Nanobody designs against a Succinimonas STAS domain-containing protein

The target is a STAS domain-containing protein from Succinimonas: MDITITENDTHTLMAVSGRIDAITSPDLDAKFNEYHENARKKAAKLPVVLDLSQAEYISSAGLRSVLKMAKTCNAEKNRLLICGIQPLVYEVFRISGFVSILTIVNTREDALAML

The starting nanobody, numbered sequentially along its chain: QVQLQESGGGLVQAGGSLRLSCAASGRGTKLERMGWYRQAPGKERELVATIDNDGSTKYADSVRGRFTIARDNAKNTVYLQMNSLNPEDTAVYYCNAVLKDIEWFIYEPYWGQGTQVTVSS

In silico complex, binder last:
């Protein structure tokens, strides 16, 4: 699993590739926490776009990590937008019942259109 | 599909006022959010104002106190009252609407074609 974080003037892009499972989700948690703490020091609350277009698999542990990210952003009154979810991965989100409380869009372009 | 039709743009002298309107039609008559963005020449599109279906509003710092956004849910129409205009407000103003698909719970943004606002000194 690879994680890339790109910051710009309007948002932070967090792109994830590969599998988000019980083995790799701790790395996702750590990467987001590191970013989040650095952003708090800057007092800059830019929206976060989580791009899952290259994430081919998610487990219940991976989904829990995404929900934790969403909870953290919400507590700071910061937006988390999730884009590019592949069809089979989307089914995991949908079956969980959590899609109704997440901000999910189809594409990165759609996420940027909502900033 | 949601279609957005803007109106009300034009040329106005500094200190003047304009009122923009945007009517939404098509799929999904209950939109989660409507709003206005603008793009000046050589700049990226920026938020101007948004209004949610519960009436909650958000304004860019540069327009706070001068612009007022309002929404008529019965007509699926959003308005932007622009007062005390200055030349820096010159831009193409785009209507934006966000539909949440109730079957898939996916947010879908839609844009109008834009209306030109030009503020002369």
């Amino acid at each position: 699993m690879d994680i890339t974080i790109t910051e710009n003037d309007t948002h932070t892009l967090m792109a994830v590739s590969g599998r988000i499972d019980a083995i790799t989700s701790p790395d996702l948690d750590a990467k987001f926490n590191e970013y989040h703490e650095n952003a708090r020091k800057k007092a800059a609350k830019l929206p976060v776009v989580l791009d899952l277009s290259q994430a081919e698999y998610i487990s219940s542990a991976g989904l829990r990590s995404v929900l934790k990210m969403a909870k953290t952003c919400n507590a700071e009154k910061n937006r988390l937008l999730i884009c590019g979810i592949q069809p089979l991965v989307y089914e995991v989100f949908r079956i969980s019942g959590f899609v109704s409380i997440l901000t999910i869009v189809n594409t990165r372009e759609d996420a940027l259109a909502m900033l | 599909q949601v279609q957005l039709q803007e109106s009300g743009g034009g040329l106005v002298q500094a200190g003047g006022s304009l009122r923009l309107s945007c009517a939404a039609s098509g799929r999904g008559t209950k939109l989660e959010r409507m709003g206005w963005y603008r793009q000046a020449p050589g700049k990226e599109r920026e938020l101007v104002a948004t209004i949610d279906n519960d009436g909650s509003t958000k304004y860019a710092d540069s327009v706070r106190g001068r612009f007022t956004i309002a929404r008529d849910n019965a007509k699926n129409t959003v308005y932007l009252q622009m007062n005390s205009l200055n030349p820096e407000d010159t831009a193409v103003y785009y209507c934006n609407a966000v539909l949440k698909d109730i079957e898939w719970f996916i947010y879908e943004p839609y844009w109008g074609q834009g209306t030109q606002v030009t503020v002369s000194s």

All structures and outcomes here are model predictions, and none comes from an experiment.

The first design changes the nanobody's arginine 33 to tyrosine, lysine 100 to phenylalanine, phenylalanine 105 to asparagine and tyrosine 107 to asparagine. It is predicted to bind far more weakly than the starting sequence, which remains the template. In that template, the CDR3 residue Phe105 rests on target Val99 and Ser100, while Tyr107 lies against target Thr103 and Met114 and pairs its backbone with target Ile104. Two small amides may cover these surfaces poorly, but the design has no reliable pose and no single substitution can be blamed.

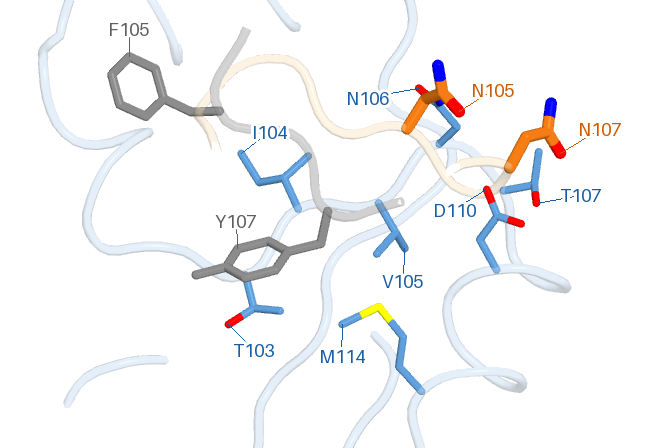
Tyrosine 107 and phenylalanine 105 to asparagine, overlaid on the template's pose near target Thr103, Ile104 and Met114, with old side chains gray, new ones orange and target residues blue. These views use one predicted model apiece and draw its polar contacts as dashes; the text follows the consensus of the predictions, so the two can differ.

Changing tryptophan 104 to tyrosine is predicted to be neutral. The smaller ring still touches target Tyr90, and the backbone hydrogen bond to that residue survives. Only the contact with target Arg94 goes, so it probably contributes little. The template keeps Trp104.

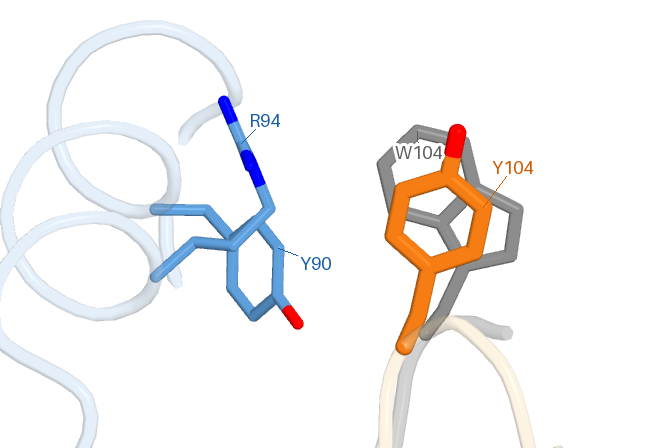
Tryptophan 104 to tyrosine, with target Tyr90 and Arg94.

Proline 109 to asparagine is expected to reduce affinity and is not kept. The proline sits against Asp110 and Ala113 of a target helix, whereas the variant cannot be placed with confidence. Asparagine may give up that snug fit without offering anything in exchange.

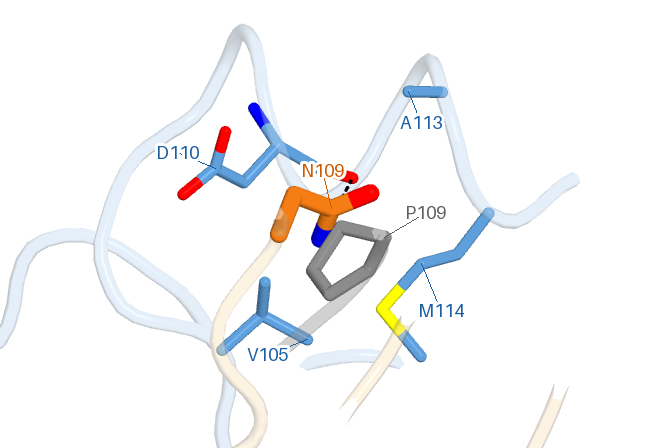
Proline 109 to asparagine, with target Asp110, Ala113 and Met114.

The next design combines valine 98 to isoleucine, lysine 100 to leucine, phenylalanine 105 to alanine and proline 109 to leucine. It is expected to be a much weaker binder and is set aside. Alanine removes the ring that meets target Val99 and Ser100, while the residues facing target Met114 and Ala113 change shape. With no dependable pose, these effects cannot be separated.

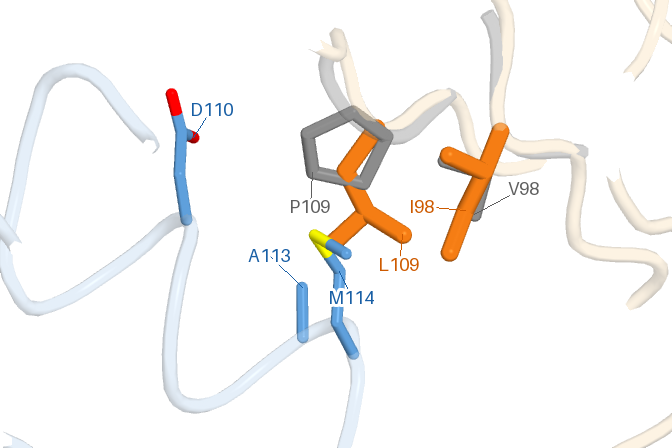
Proline 109 to leucine and valine 98 to isoleucine, overlaid on the template's pose by target Asp110, Ala113 and Met114.

Together, asparagine 96 to proline, lysine 100 to arginine, tyrosine 107 to lysine and proline 109 to serine are predicted to be strongly deleterious. The template's Asn96 and Lys100 only graze the target, though a proline could distort the base of CDR3. Lys107 would also bring a charge to the nonpolar target Met114. Both explanations are tentative because the docking is uncertain, and the template stands.

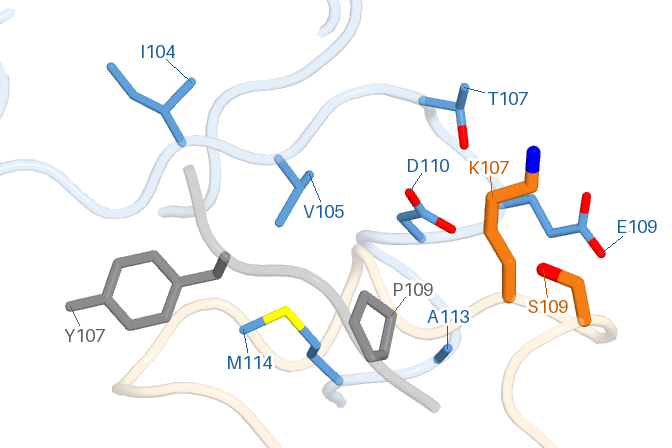
Tyrosine 107 to lysine and proline 109 to serine, overlaid on the template's pose near target Ile104, Asp110 and Met114.

A design with tryptophan 104 to threonine, phenylalanine 105 to glutamine, tyrosine 107 to isoleucine and proline 109 to arginine is predicted to bind far more weakly. It removes three aromatic side chains at once, from contacts that stretch from target Tyr90 to Met114. The combined loss may be too much for this template, and no convincing complex emerges. The design is dropped.

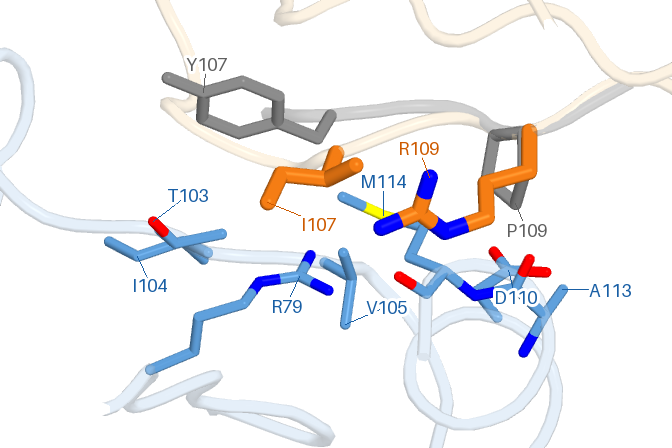
Tyrosine 107 to isoleucine and proline 109 to arginine, overlaid on the template's pose near target Thr103, Asp110 and Met114.

On its own, tyrosine 107 to asparagine is expected to reduce affinity sharply, so Tyr107 stays. This substitution is enough to lose a reliable pose, and could account for the first design's result. Asparagine is probably a poor partner for target Met114, and it also tends to disfavor the extended backbone needed to pair with the target strand at Ile104.

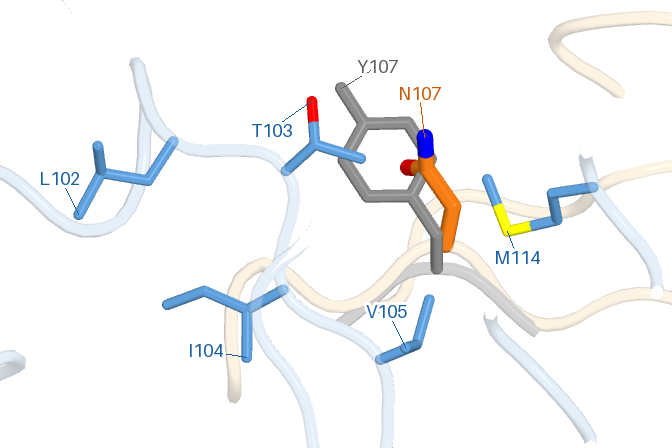
Tyrosine 107 to asparagine, overlaid on the template's pose beside target Thr103, Ile104 and Met114.

Valine 98 to isoleucine, also alone, is predicted to be strongly deleterious and is not adopted. Val98 touches target Met114, and one extra methylene group leaves the placement of the nanobody uncertain. The contacts do not explain so large an effect.

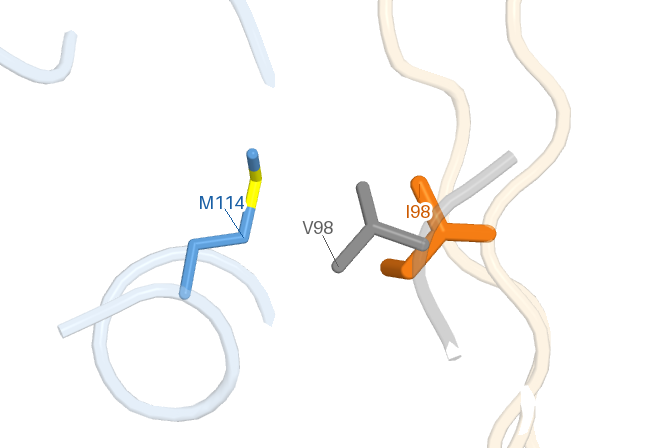
Valine 98 to isoleucine, with target Met114.

The combination of valine 98 to phenylalanine, tyrosine 107 to leucine and proline 109 to arginine is predicted to be neutral. Phe98 reaches target Asp110 and Ala113 as well as Met114, so size alone is unlikely to be the trouble with isoleucine. Arg109 forms salt bridges to target Glu109 and Asp110. Leu107 extends the backbone pairing to target Asn106 and touches target Val105, but leaves Thr103 and Met114. The framework residues Tyr37 and Trp111 lose their contacts too. Gains and losses appear to cancel, and the template is unchanged.

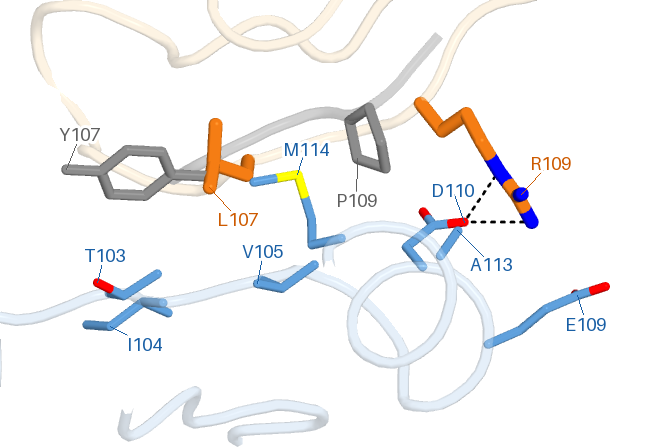
Tyrosine 107 to leucine and proline 109 to arginine, with target Ile104, Val105, Glu109, Asp110 and Met114.

With valine 98 to phenylalanine, tyrosine 107 to isoleucine and proline 109 to arginine, the nanobody is predicted to bind more tightly, and this design becomes the template. Phe98 and Arg109 make much the same contacts as in the preceding design, with an added backbone hydrogen bond from position 109 to target Asp110. The only sequence difference between the two is Ile107, which touches both Val105 and Met114 of the target. Its beta-branched shape plausibly suits the backbone pairing with target Ile104 and Asn106. The nanobody's Ile106 and Glu108 now lie against target Asn106, while Tyr37 loses its hydrogen bond to target Leu115.

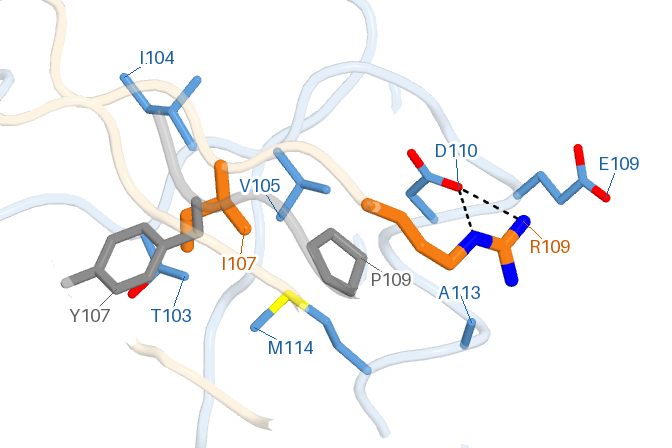
Tyrosine 107 to isoleucine and proline 109 to arginine, with target Ile104, Val105, Glu109, Asp110 and Met114.

Changing phenylalanine 105 to methionine, isoleucine 107 to threonine, glutamate 108 to arginine and arginine 109 to glycine is expected to leave affinity about the same. Met105 and Arg108 keep their predecessors' contacts, and Thr107, also beta-branched, keeps those of isoleucine. Gly109 retains only the backbone hydrogen bond to target Asp110, which suggests that the salt bridges are dispensable in this combination. None of these substitutions is carried forward.

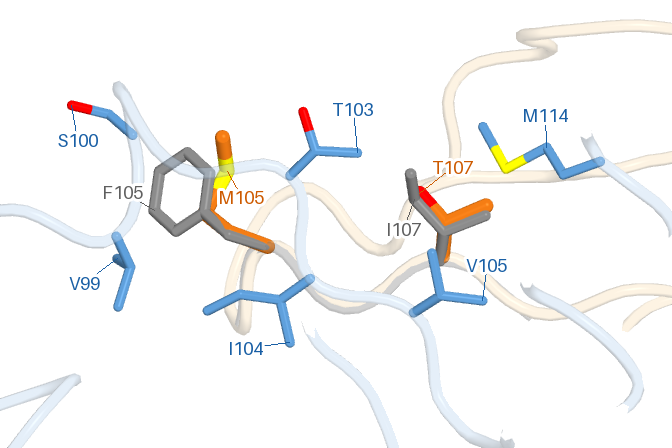
Isoleucine 107 to threonine and phenylalanine 105 to methionine, with target Val99, Ser100, Val105 and Met114.

Arginine 33 to lysine, phenylalanine 98 to tyrosine, phenylalanine 105 to tryptophan and arginine 109 to methionine give what is expected to be a far weaker binder. Although the template's Arg33, in CDR1, is near the like-charged target Arg79, it hydrogen bonds to the backbone of target Ala113 and Met114. Lysine may not reproduce those bonds, and the hydroxyl of Tyr98 may fit poorly against the same helix. No trustworthy pose is available to check this, and the template stays.

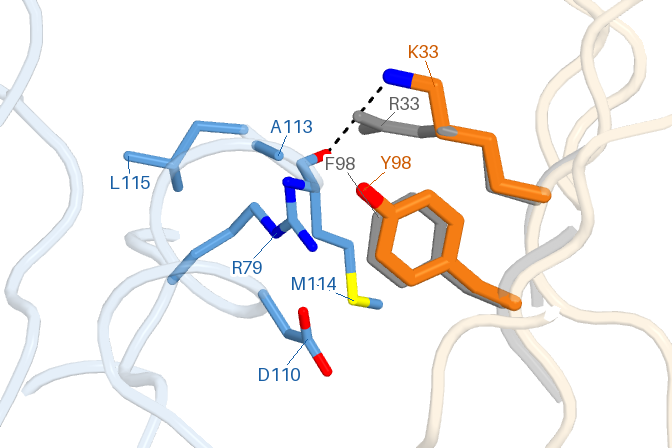
Phenylalanine 98 to tyrosine and arginine 33 to lysine, with target Arg79, Asp110, Ala113 and Met114.

Another design takes phenylalanine 105 to leucine, isoleucine 106 to valine, glutamate 108 to glycine and arginine 109 to isoleucine. It is predicted to be highly deleterious and is discarded. Valine shortens a side chain that meets target Tyr90 and Asn106, glycine may loosen the paired strand, and Ile109 would put a nonpolar group beside acidic target residues. The pose is too uncertain to say which matters.

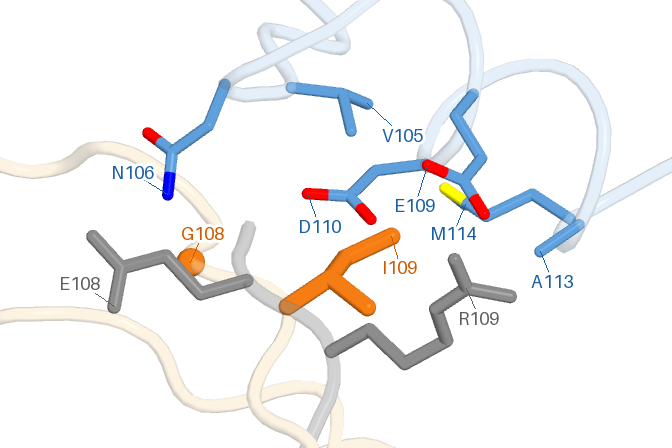
Arginine 109 to isoleucine and glutamate 108 to glycine, with target Asn106, Glu109 and Asp110.

The set of arginine 33 to aspartate, phenylalanine 98 to arginine, isoleucine 107 to leucine and glutamate 108 to arginine is expected to reduce affinity greatly. Leu107 and Arg108 each appear in an earlier design predicted to be neutral, so suspicion falls on the two new charges near target Met114. Any attraction between Asp33 and target Arg79 is not enough to give a credible complex. The template is retained.

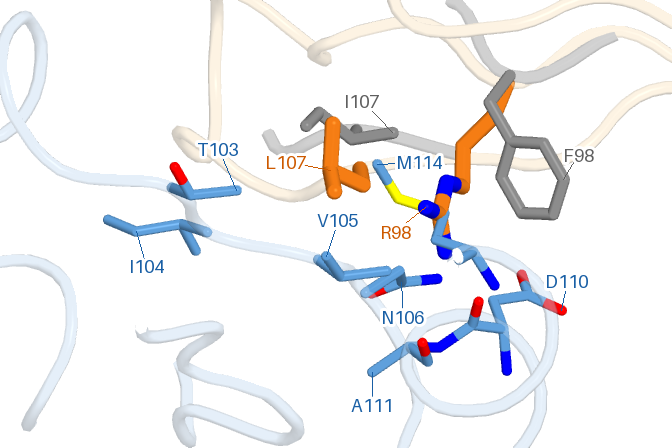
Isoleucine 107 to leucine and phenylalanine 98 to arginine, overlaid on the template's pose near target Val105, Asp110 and Met114.

When phenylalanine 98 to threonine, phenylalanine 105 to leucine, glutamate 108 to glutamine and arginine 109 to isoleucine are combined, the nanobody is predicted to bind much more weakly. Threonine is probably too short to span target Asp110, Ala113 and Met114. However, Leu105 and Ile109 recur from another design without a reliable pose, so the cause stays open. This design is not kept.

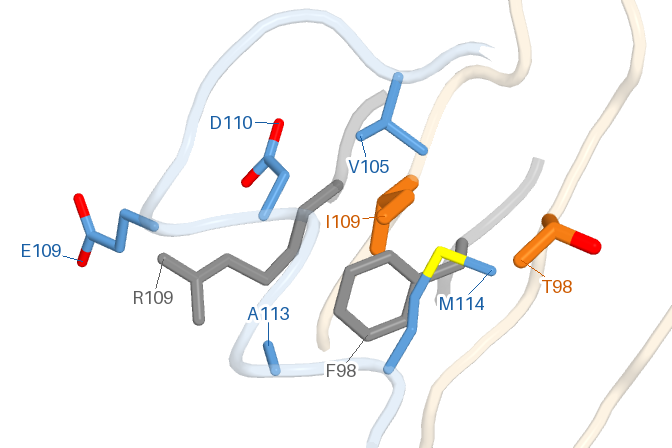
Arginine 109 to isoleucine and phenylalanine 98 to threonine, with target Glu109, Asp110, Ala113 and Met114.

Glutamate 108 to tyrosine is predicted to be beneficial, and Tyr108 joins the template. Both residues lie against target Asn106, but the ring may offer a broader surface, and it removes a negative charge near an acidic part of the target. The gain comes despite the loss of the backbone hydrogen bond between Arg109 and target Asp110.

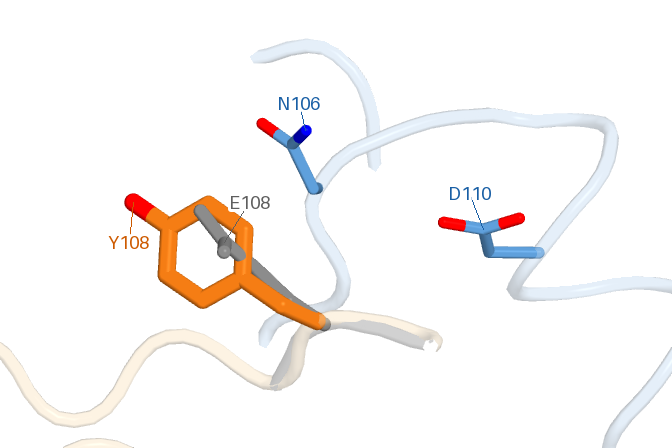
Glutamate 108 to tyrosine, with target Asn106 and Asp110.

A design carrying threonine 29 to valine, glutamate 32 to isoleucine, tryptophan 104 to threonine and phenylalanine 105 to glutamine is expected to enhance affinity and becomes the template. In CDR1, Val29 makes no lasting contact and Ile32 only brushes target Met114. Thr104 keeps the backbone hydrogen bond to target Tyr90 without the old ring's packing, Gln105 still rests on target Val99 and Ser100, and Arg33 loses its bond to target Ala113. These contacts do not explain the gain. Thr104, Gln105, Ile107 and Arg109 are predicted to be strongly deleterious as a set in the starting sequence, so they seem to depend on other substitutions, perhaps Phe98 or Tyr108.

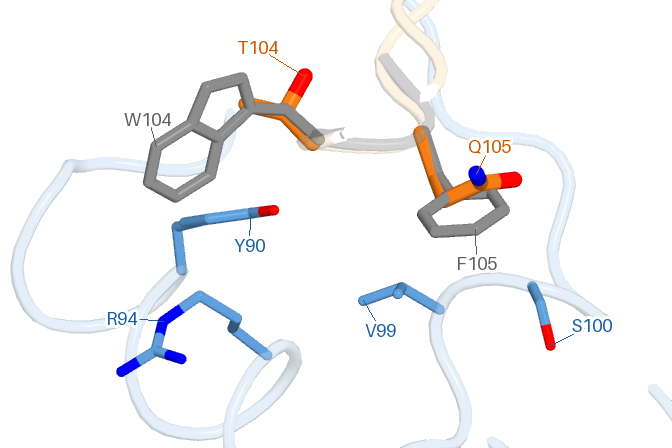
Phenylalanine 105 to glutamine and tryptophan 104 to threonine, with target Tyr90, Arg94, Val99 and Ser100.

Isoleucine 102 to leucine is predicted to be neutral. Neither side chain at this CDR3 position stays in touch with the target, and the template keeps Ile102.

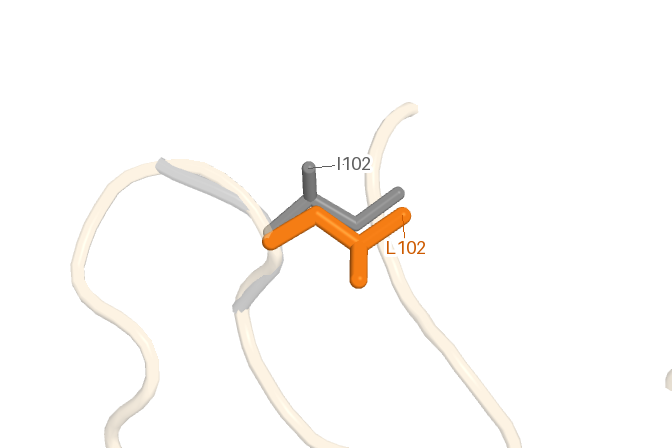
Isoleucine 102 to leucine, with no target residue near enough to be drawn.

Arginine 109 to lysine is expected to make little difference to affinity. In the current template, Arg109 forms a salt bridge with target Asp110, and lysine keeps it while also reaching target Glu109. Either positive side chain seems to suit this acidic patch, and Arg109 stays.

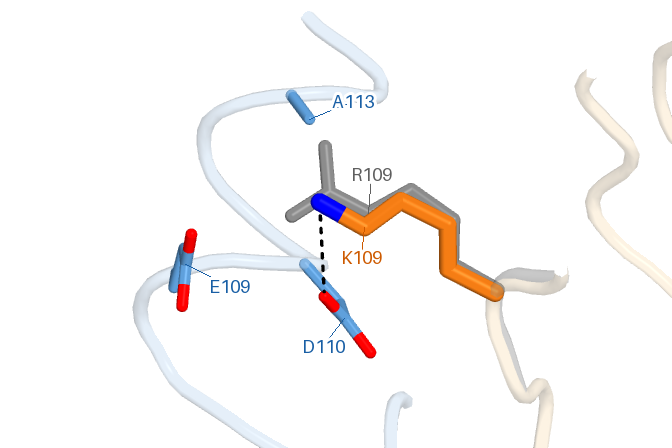
Arginine 109 to lysine, with target Glu109, Asp110 and Ala113.

The best design carries Val29, Ile32, Phe98, Thr104, Gln105, Ile107, Tyr108 and Arg109. It has a confidently modelled interface and is predicted to bind far more tightly than the starting nanobody: QVQLQESGGGLVQAGGSLRLSCAASGRGVKLIRMGWYRQAPGKERELVATIDNDGSTKYADSVRGRFTIARDNAKNTVYLQMNSLNPEDTAVYYCNAFLKDIETQIIYRYWGQGTQVTVSS

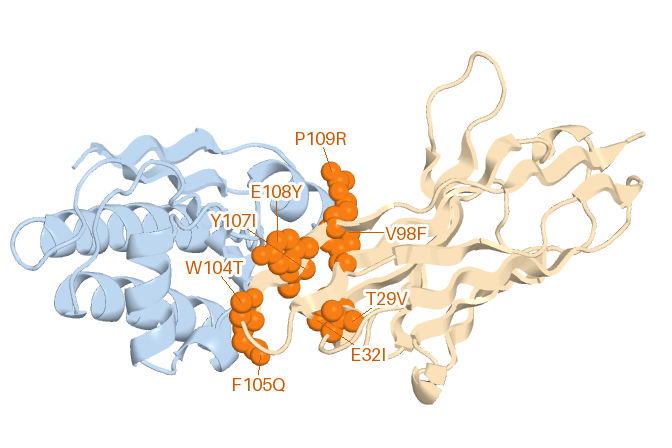
The final complex, with the target pale blue, the nanobody pale orange and the side chains that differ from the start as orange spheres.

The predictions favor a CDR3 that pairs its backbone with target Ile104 and Asn106 and covers the neighboring helix. At nanobody position 107 they favor a beta-branched side chain against target Val105 and Met114, preferably isoleucine. The best design supports this with Phe98 across target Asp110, Ala113 and Met114, Arg33 on Met114, Ile106 between target Tyr90 and Asn106, and an aromatic Tyr108 on Asn106. Arginine or lysine at position 109 complements the target's acidic patch, although the charge may not be essential. Positions 104 and 105 can be smaller and polar once the rest is in place, keeping the backbone bond to target Tyr90 and the contact with Val99 and Ser100.

The clearest choices to avoid, each tested alone in the starting nanobody, are asparagine at 107, isoleucine at 98 and, less severely, asparagine at 109. Replacing Arg33 or Phe98 also looks risky, though those changes are tested only in combination.